# Reading a minibinder's interface with Xa21

The starting design was a 75-residue minibinder that laid two helices against a largely helical portion of the receptor kinase-like protein Xa21 from Jatropha curcas. All structures and binding outcomes here were computed rather than measured.

Target sequence: MSNLRIAEYGLGSKVSTKGDIYSYGILLLEMITRKRPTDDMFKEGLNLRKFVESALPNEVSEVADPILLQEGGQSNDRIMIECLISILEIGISCSAELPTDRMDISDAAIEHCLIRDKLKDI

Starting binder: MSFKEILEAIKLLFSLLVKRDIKRGNKPSPHTRYLARRIKRTIKRTFKGDDDFDEEEFEEFDEFLDRLLRRLRRR

Predicted structure:
Amino acid sequence: MSNLRIAEYGLGSKVSTKGDIYSYGILLLEMITRKRPTDDMFKEGLNLRKFVESALPNEVSEVADPILLQEGGQSNDRIMIECLISILEIGISCSAELPTDRMDISDAAIEHCLIRDKLKDI
Amino acid sequence: MSFKEILEAIKLLFSLLVKRDIKRGNKPSPHTRYLARRIKRTIKRTFKGDDDFDEEEFEEFDEFLDRLLRRLRRR
């Protein structure tokens, strides 16, 4: 039903918002990993998205910027890890290859509300 | 569930990055300043067309990031 709407015709359109959610998804991945999408390690089929996706959910400490994991207490480390997983999963969902597979803005807002509450506990 | 919730989450995450990046008395790193610009540009582009976008909230967010970086540079 909604699959045939404005984006498929594209005429004089201001509906590139879904394309921009992709860039937001990549931004989230960059913030957490401290790696630019253009990092030299991303070659031969490896990109930032695949780098992160392969580590979720159990190996997030292997891809996250170490500074995000420093100086927390033991319980804060667990809360931080859960936040990082959630943020990275949002980033992965926003950056899906096909625009119709991407998380929309309203769903992103809901997820960020939950993350905000967890971040306040750190 | 709105644009404000996204901004609040990003403010908290960025504040944490800035705080831990300079915890040893250093200035915010060039990477952290670059991220601030990336965040502002990307959020505005992504959300400006959305019904929940609020220009005043975005400007307050923009100023918050700038103040955060300025305050931490003052030593």

On the binder's first helix, Leu13 and Leu17 met a hydrophobic patch around target Met31, while Glu5 and Glu8 formed salt bridges with target Arg116. The second helix ran across target Tyr24 and Leu27, and its Tyr34 and Arg38 made polar contacts with target Glu30. Each round made replacements in the incumbent, the best design so far.

## Round 1: M1W and L13F

In this variant, predicted recognition of the target was far poorer. Binder Met1 had touched target Ile110, and Leu13 had nestled among target Met31, Ile32 and Ile87. No reliable binding arrangement emerged afterward. The larger rings may have crowded the interface, but neither can be blamed individually.

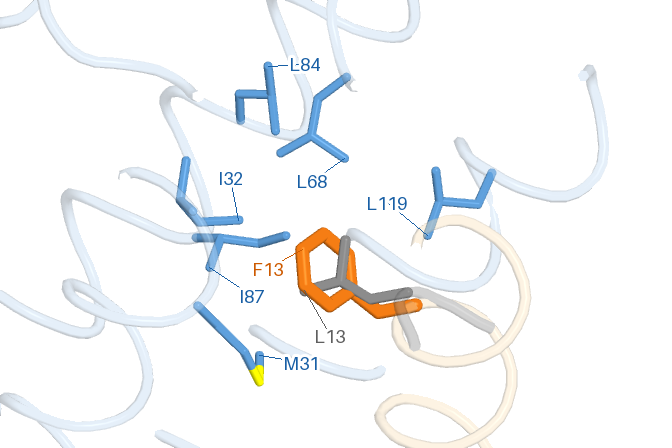
L13F near target Met31, Ile32 and Ile87, with the old side chain gray, the new one orange and target residues blue. Throughout, dashed lines are the polar contacts of just the one model drawn; the text follows the consensus of the predictions, so the two can differ.

## Round 2: E5Q

According to the prediction, E5Q bound about as well as the incumbent and was not kept. The neutral glutamine still touched target Cys113 but lost contact with Arg116, suggesting that this salt bridge contributed little.

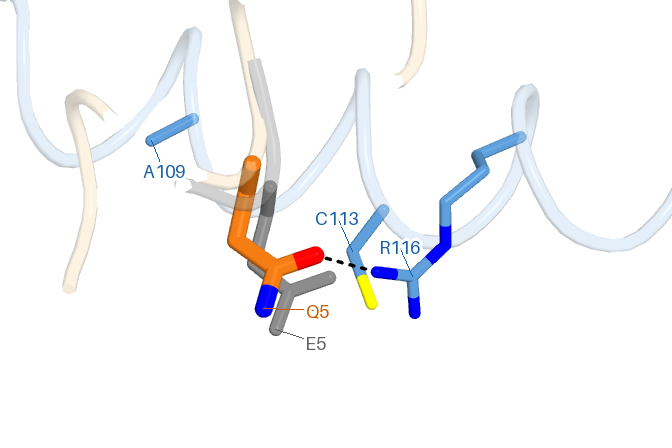
E5Q beside target Ala109, Cys113 and Arg116.

## Round 3: T46K

From what the model said, T46K likely diminished binding greatly. Threonine had hydrogen-bonded to the backbone of target Asp20 and rested against Ile21 and Tyr24. The lysine variant could not be placed with confidence. Despite the nearby aspartate, this partly hydrophobic site may accommodate a long, charged side chain poorly.

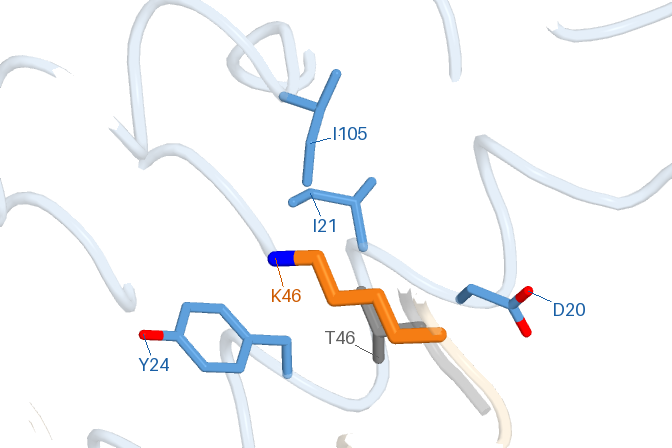
T46K among target Asp20, Ile21, Tyr24 and Ile105.

## Round 4: M1V, I39R and T46V

Predicted recognition was far poorer, and the starting design remained the incumbent. No dependable complex was obtained. Binder Ile39 had lain against target Leu27 and Met31, where burying arginine would probably be costly. However, valine at 46 also lacked threonine's hydrogen-bonding hydroxyl, and position 1 changed too, so the cause stayed unresolved.

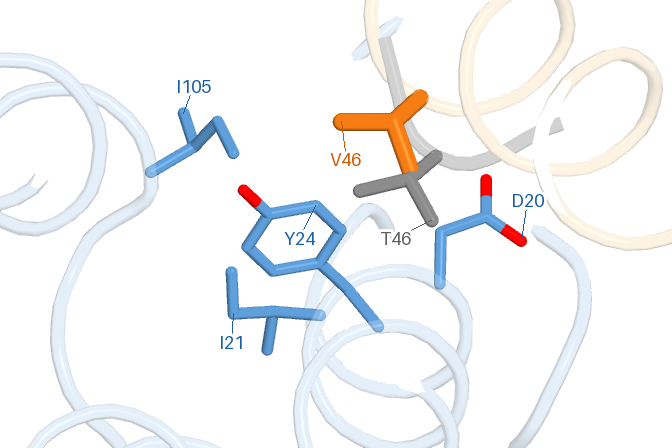
T46V among target Asp20, Ile21, Tyr24 and Ile105.

## Round 5: L17I, P30E and H31W

This variant was predicted to bind better and became the incumbent. Where binder His31 had met only target Arg34, tryptophan also reached target Glu30, Lys35 and Arg36. Its broad ring plausibly suited the carbon-rich stems of these charged residues.

Binder Ile17 retained target Met31 but lost Leu68, and the binder's new Glu30 made no lasting contact. Elsewhere, binder Arg20 gained a hydrogen bond to the backbone of target Ile67 and a salt bridge with Glu71. Tryptophan offered an appealing explanation, but was never tested alone.

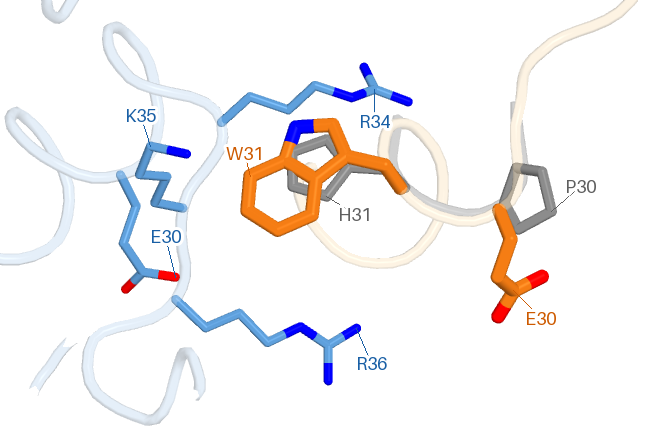
H31W and P30E with target Glu30, Arg34, Lys35 and Arg36.

## Round 6: E5M and I43M

The model suggested little effect on binding, so the incumbent stayed. Binder Met5 exchanged the salt bridge to target Arg116 for contact with Ala109. Met43 rested on target Tyr24 as isoleucine had, consistent with one hydrophobic side chain standing in for another.

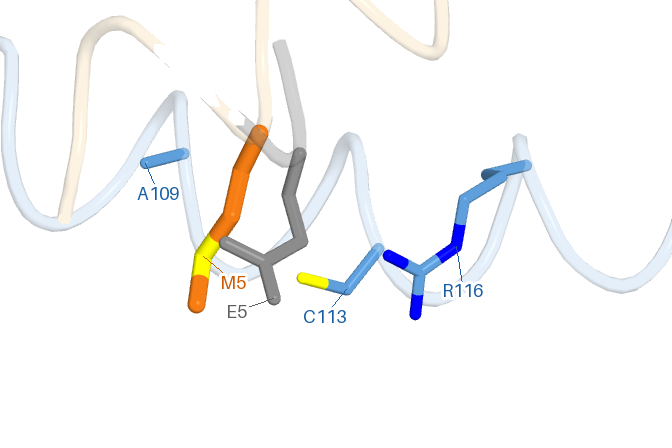
E5M beside target Ala109, Cys113 and Arg116.

## Round 7: I10K

In the I10K variant, computed recognition was far poorer. Isoleucine had packed against target Met31, whereas lysine hydrogen-bonded to target Tyr24 and His112. New hydrogen bonds can mislead: these probably failed to repay the cost of stripping water from a charge and giving up hydrophobic contact.

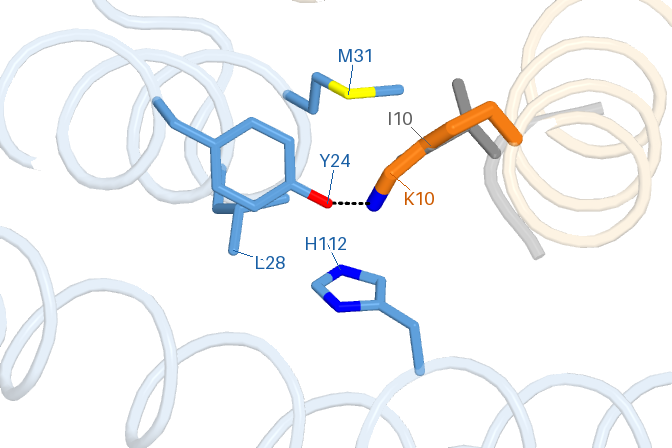
I10K among target Tyr24, Leu28, Met31 and His112.

## Round 8: F47Y

According to the prediction, F47Y bound worse than the incumbent. Phenylalanine had touched target Tyr24 and Ile105, but tyrosine kept only Ile105. The added hydroxyl may have shifted the ring, although binder Glu5 also lost its target contacts.

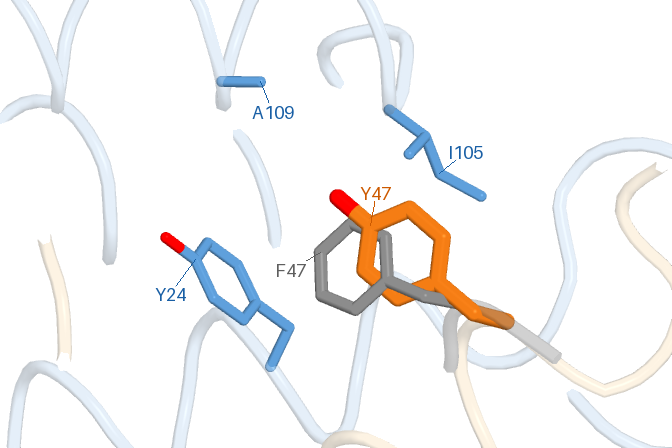
F47Y near target Tyr24, Ile105 and Ala109.

## Round 9: A9F

By the model's account, A9F likely enhanced binding, and it was carried forward. Alanine had touched target His112 and Arg116, while phenylalanine kept His112 and reached Ile87 and Ile115. The ring apparently filled hydrophobic space that a methyl group could not. The gain came even though binder Glu8 lost its salt bridge to target Arg116.

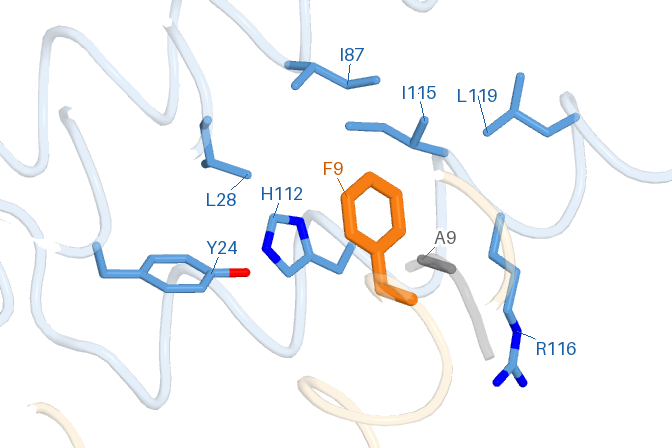
A9F among target Ile87, His112, Ile115 and Arg116.

## Round 10: E5D

Predicted recognition was intact but no better, leaving the incumbent in place. The shorter aspartate retained target Cys113 while losing Ala109 and the Arg116 salt bridge, which again looked dispensable.

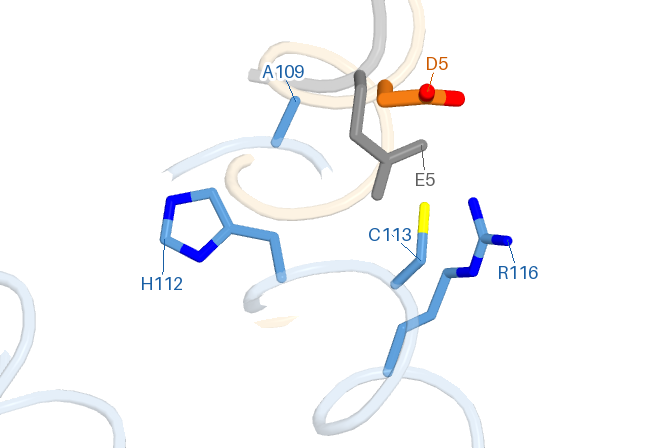
E5D near target Ala109, His112, Cys113 and Arg116.

## Round 11: D21I and T46Q

This variant was predicted to bind better, and both replacements entered the incumbent. Binder Asp21 had only grazed the target, whereas isoleucine settled against target Ile67, a natural hydrophobic partner. Binder Gln46 hydrogen-bonded to the backbone of target Ile21 in place of Asp20. Unlike lysine, glutamine offered reach without charge, which may have suited this site.

Binder Arg24 and Arg38 also gained hydrogen bonds to the target backbone, while salt bridges to target Glu71 disappeared. Neither replacement could be credited separately.

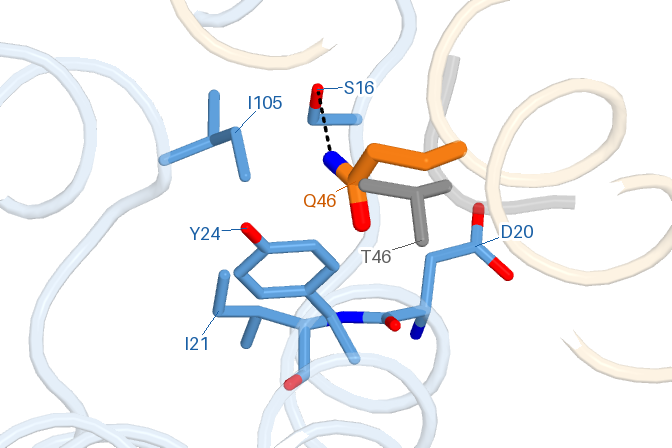
T46Q among target Asp20, Ile21, Tyr24 and Ile105.

## Round 12: E5D and P28A

The model indicated that this pair likely left binding unchanged, and it was set aside. Binder Asp5 still touched target Cys113, and Ala28 brushed target Arg34, where proline had made no stable contact. Binder Trp31 lost target Lys35 and Arg36 without an evident penalty.

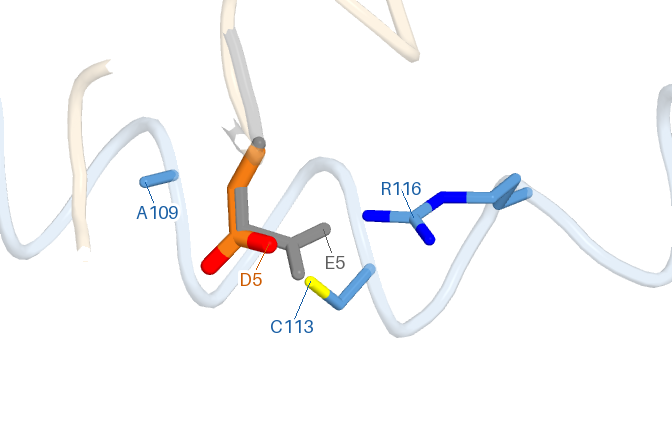
E5D beside target Ala109, Cys113 and Arg116.

## Round 13: E5D and G49D

Computed recognition was about the same, so neither replacement was retained. Binder position 5 kept its contact with target Cys113. Loop position 49 did not engage the target steadily as either glycine or aspartate.

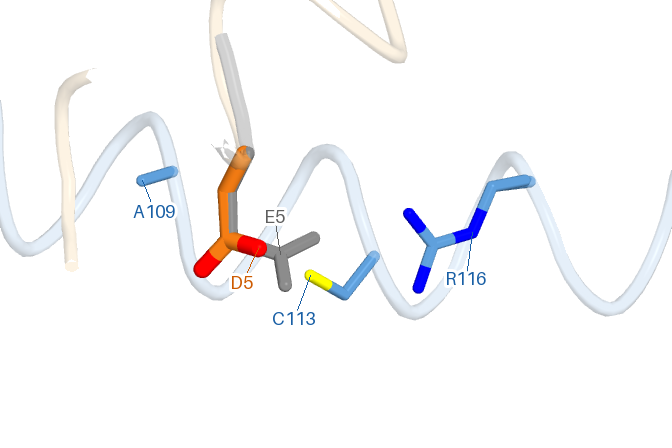
E5D with target Ala109, Cys113 and Arg116.

## Round 14: R24G and R45K

According to the prediction, this variant bound much like the incumbent, which stayed. Glycine gave up arginine's hydrogen bond to the backbone of target Pro66 and its packing against Ile67. Binder Lys45 touched target Asp20 without preserving the salt bridge. The contacts did not explain why these losses were tolerated.

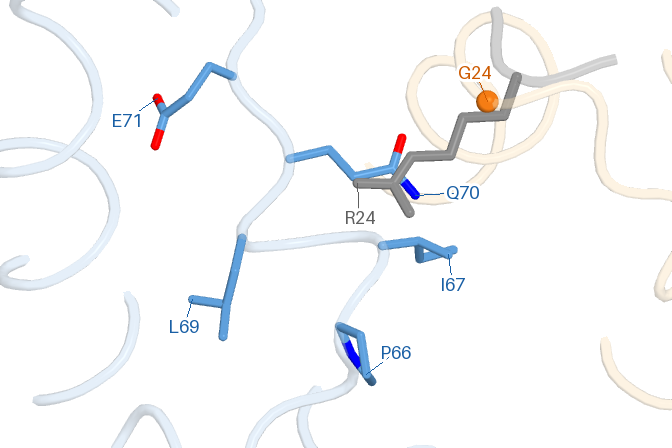
R24G near target Pro66, Ile67 and Gln70.

## Round 15: I10L

From what the model said, I10L likely had little effect on binding, and it was not adopted. Leucine retained target Tyr24 but lost Met31. Set beside I10K, this suggested that hydrophobic character mattered more here than exact shape.

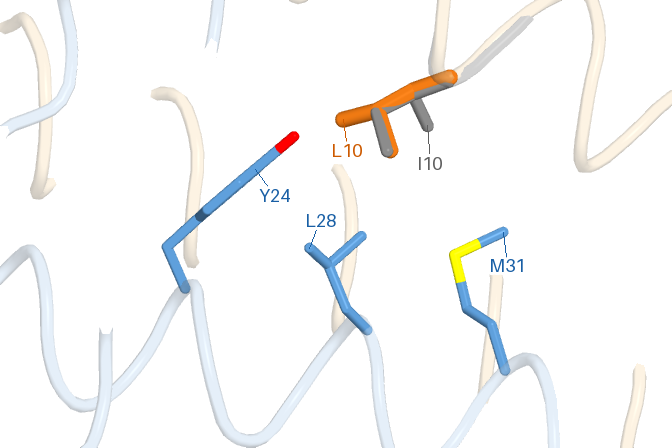
I10L among target Tyr24, Leu28 and Met31.

## Round 16: P28A

With P28A alone, predicted recognition was essentially unchanged, and proline stayed. Alanine again grazed target Arg34, and binder Trp31 again lost target Lys35 and Arg36, implying that those tryptophan contacts were not essential.

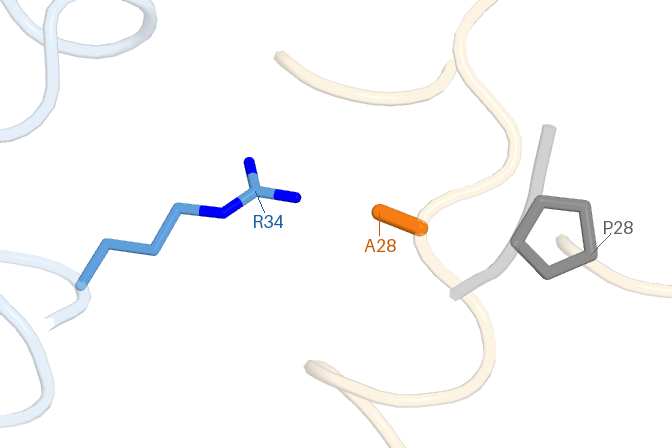
P28A beside target Arg34.

## Round 17: S2A and L12A

This variant was predicted to bind about as well as the incumbent and did not replace it. Binder position 2 remained at the fringe of the interface. Ala12 largely withdrew from target Arg116 and Leu119, but binder Phe9 picked up Leu119, perhaps compensating.

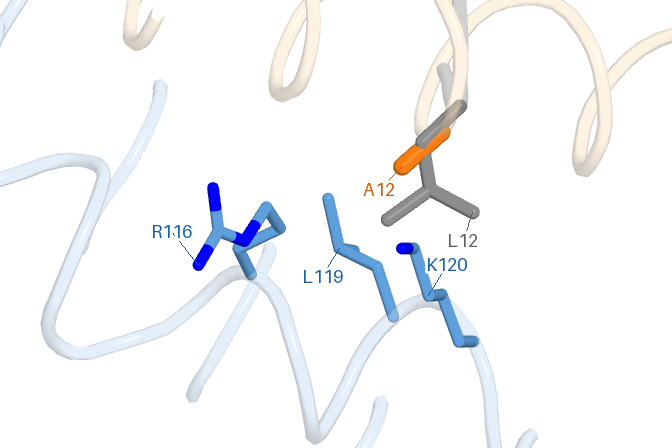
L12A near target Arg116, Leu119 and Lys120.

## Round 18: G49K

The model suggested no appreciable effect on binding, and the incumbent stood. Like glycine and aspartate before it, lysine found no persistent partner on the target, which probably explains why either charge was tolerated.

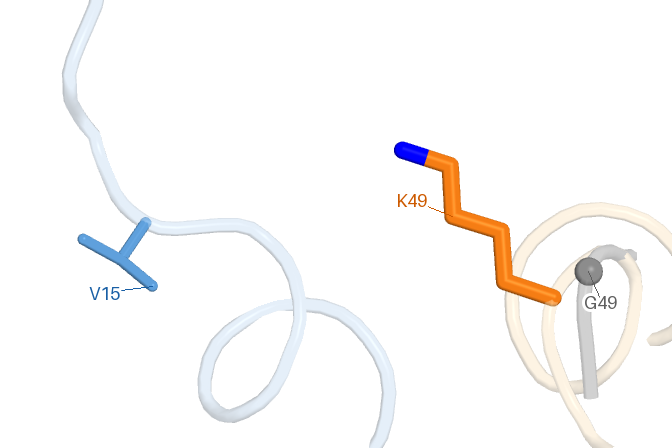
G49K with target Val15.

## The final design

The best design came from round 11 and carried A9F, L17I, D21I, P30E, H31W and T46Q. It was predicted to bind far better than the start, with a confidently modelled interface.

Final binder: MSFKEILEFIKLLFSLIVKRIIKRGNKPSEWTRYLARRIKRTIKRQFKGDDDFDEEEFEEFDEFLDRLLRRLRRR

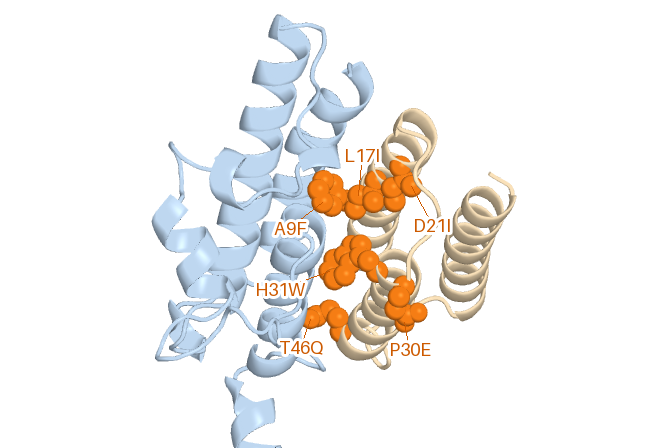
The final complex, with the target pale blue, the binder pale orange and side chains that differ from the start as orange spheres.

## What this target wants from a binder

The predictions favored a hydrophobic center, with binder positions 10, 13, 17, 35 and 39 gathered around target Met31. Phenylalanine at 9, reaching target Ile87 and Ile115, was the only gain traced to a single replacement. Phenylalanine was also preferred to tyrosine at 47.

Around that center, the favored designs carried a broad aromatic at 31, a hydrophobic residue at 21 and a neutral hydrogen-bonding glutamine at 46, though each arrived with other replacements. Binder Tyr34 and Arg38 engaged target Glu30 in both the starting and final designs, but were never varied. Positions 5, 28 and 49 tolerated change without benefit.

The predictions argued most directly against lysine at 10 or 46. Arginine at 39 and a bulky ring at 13 were also suspect, although both were tested only in combination.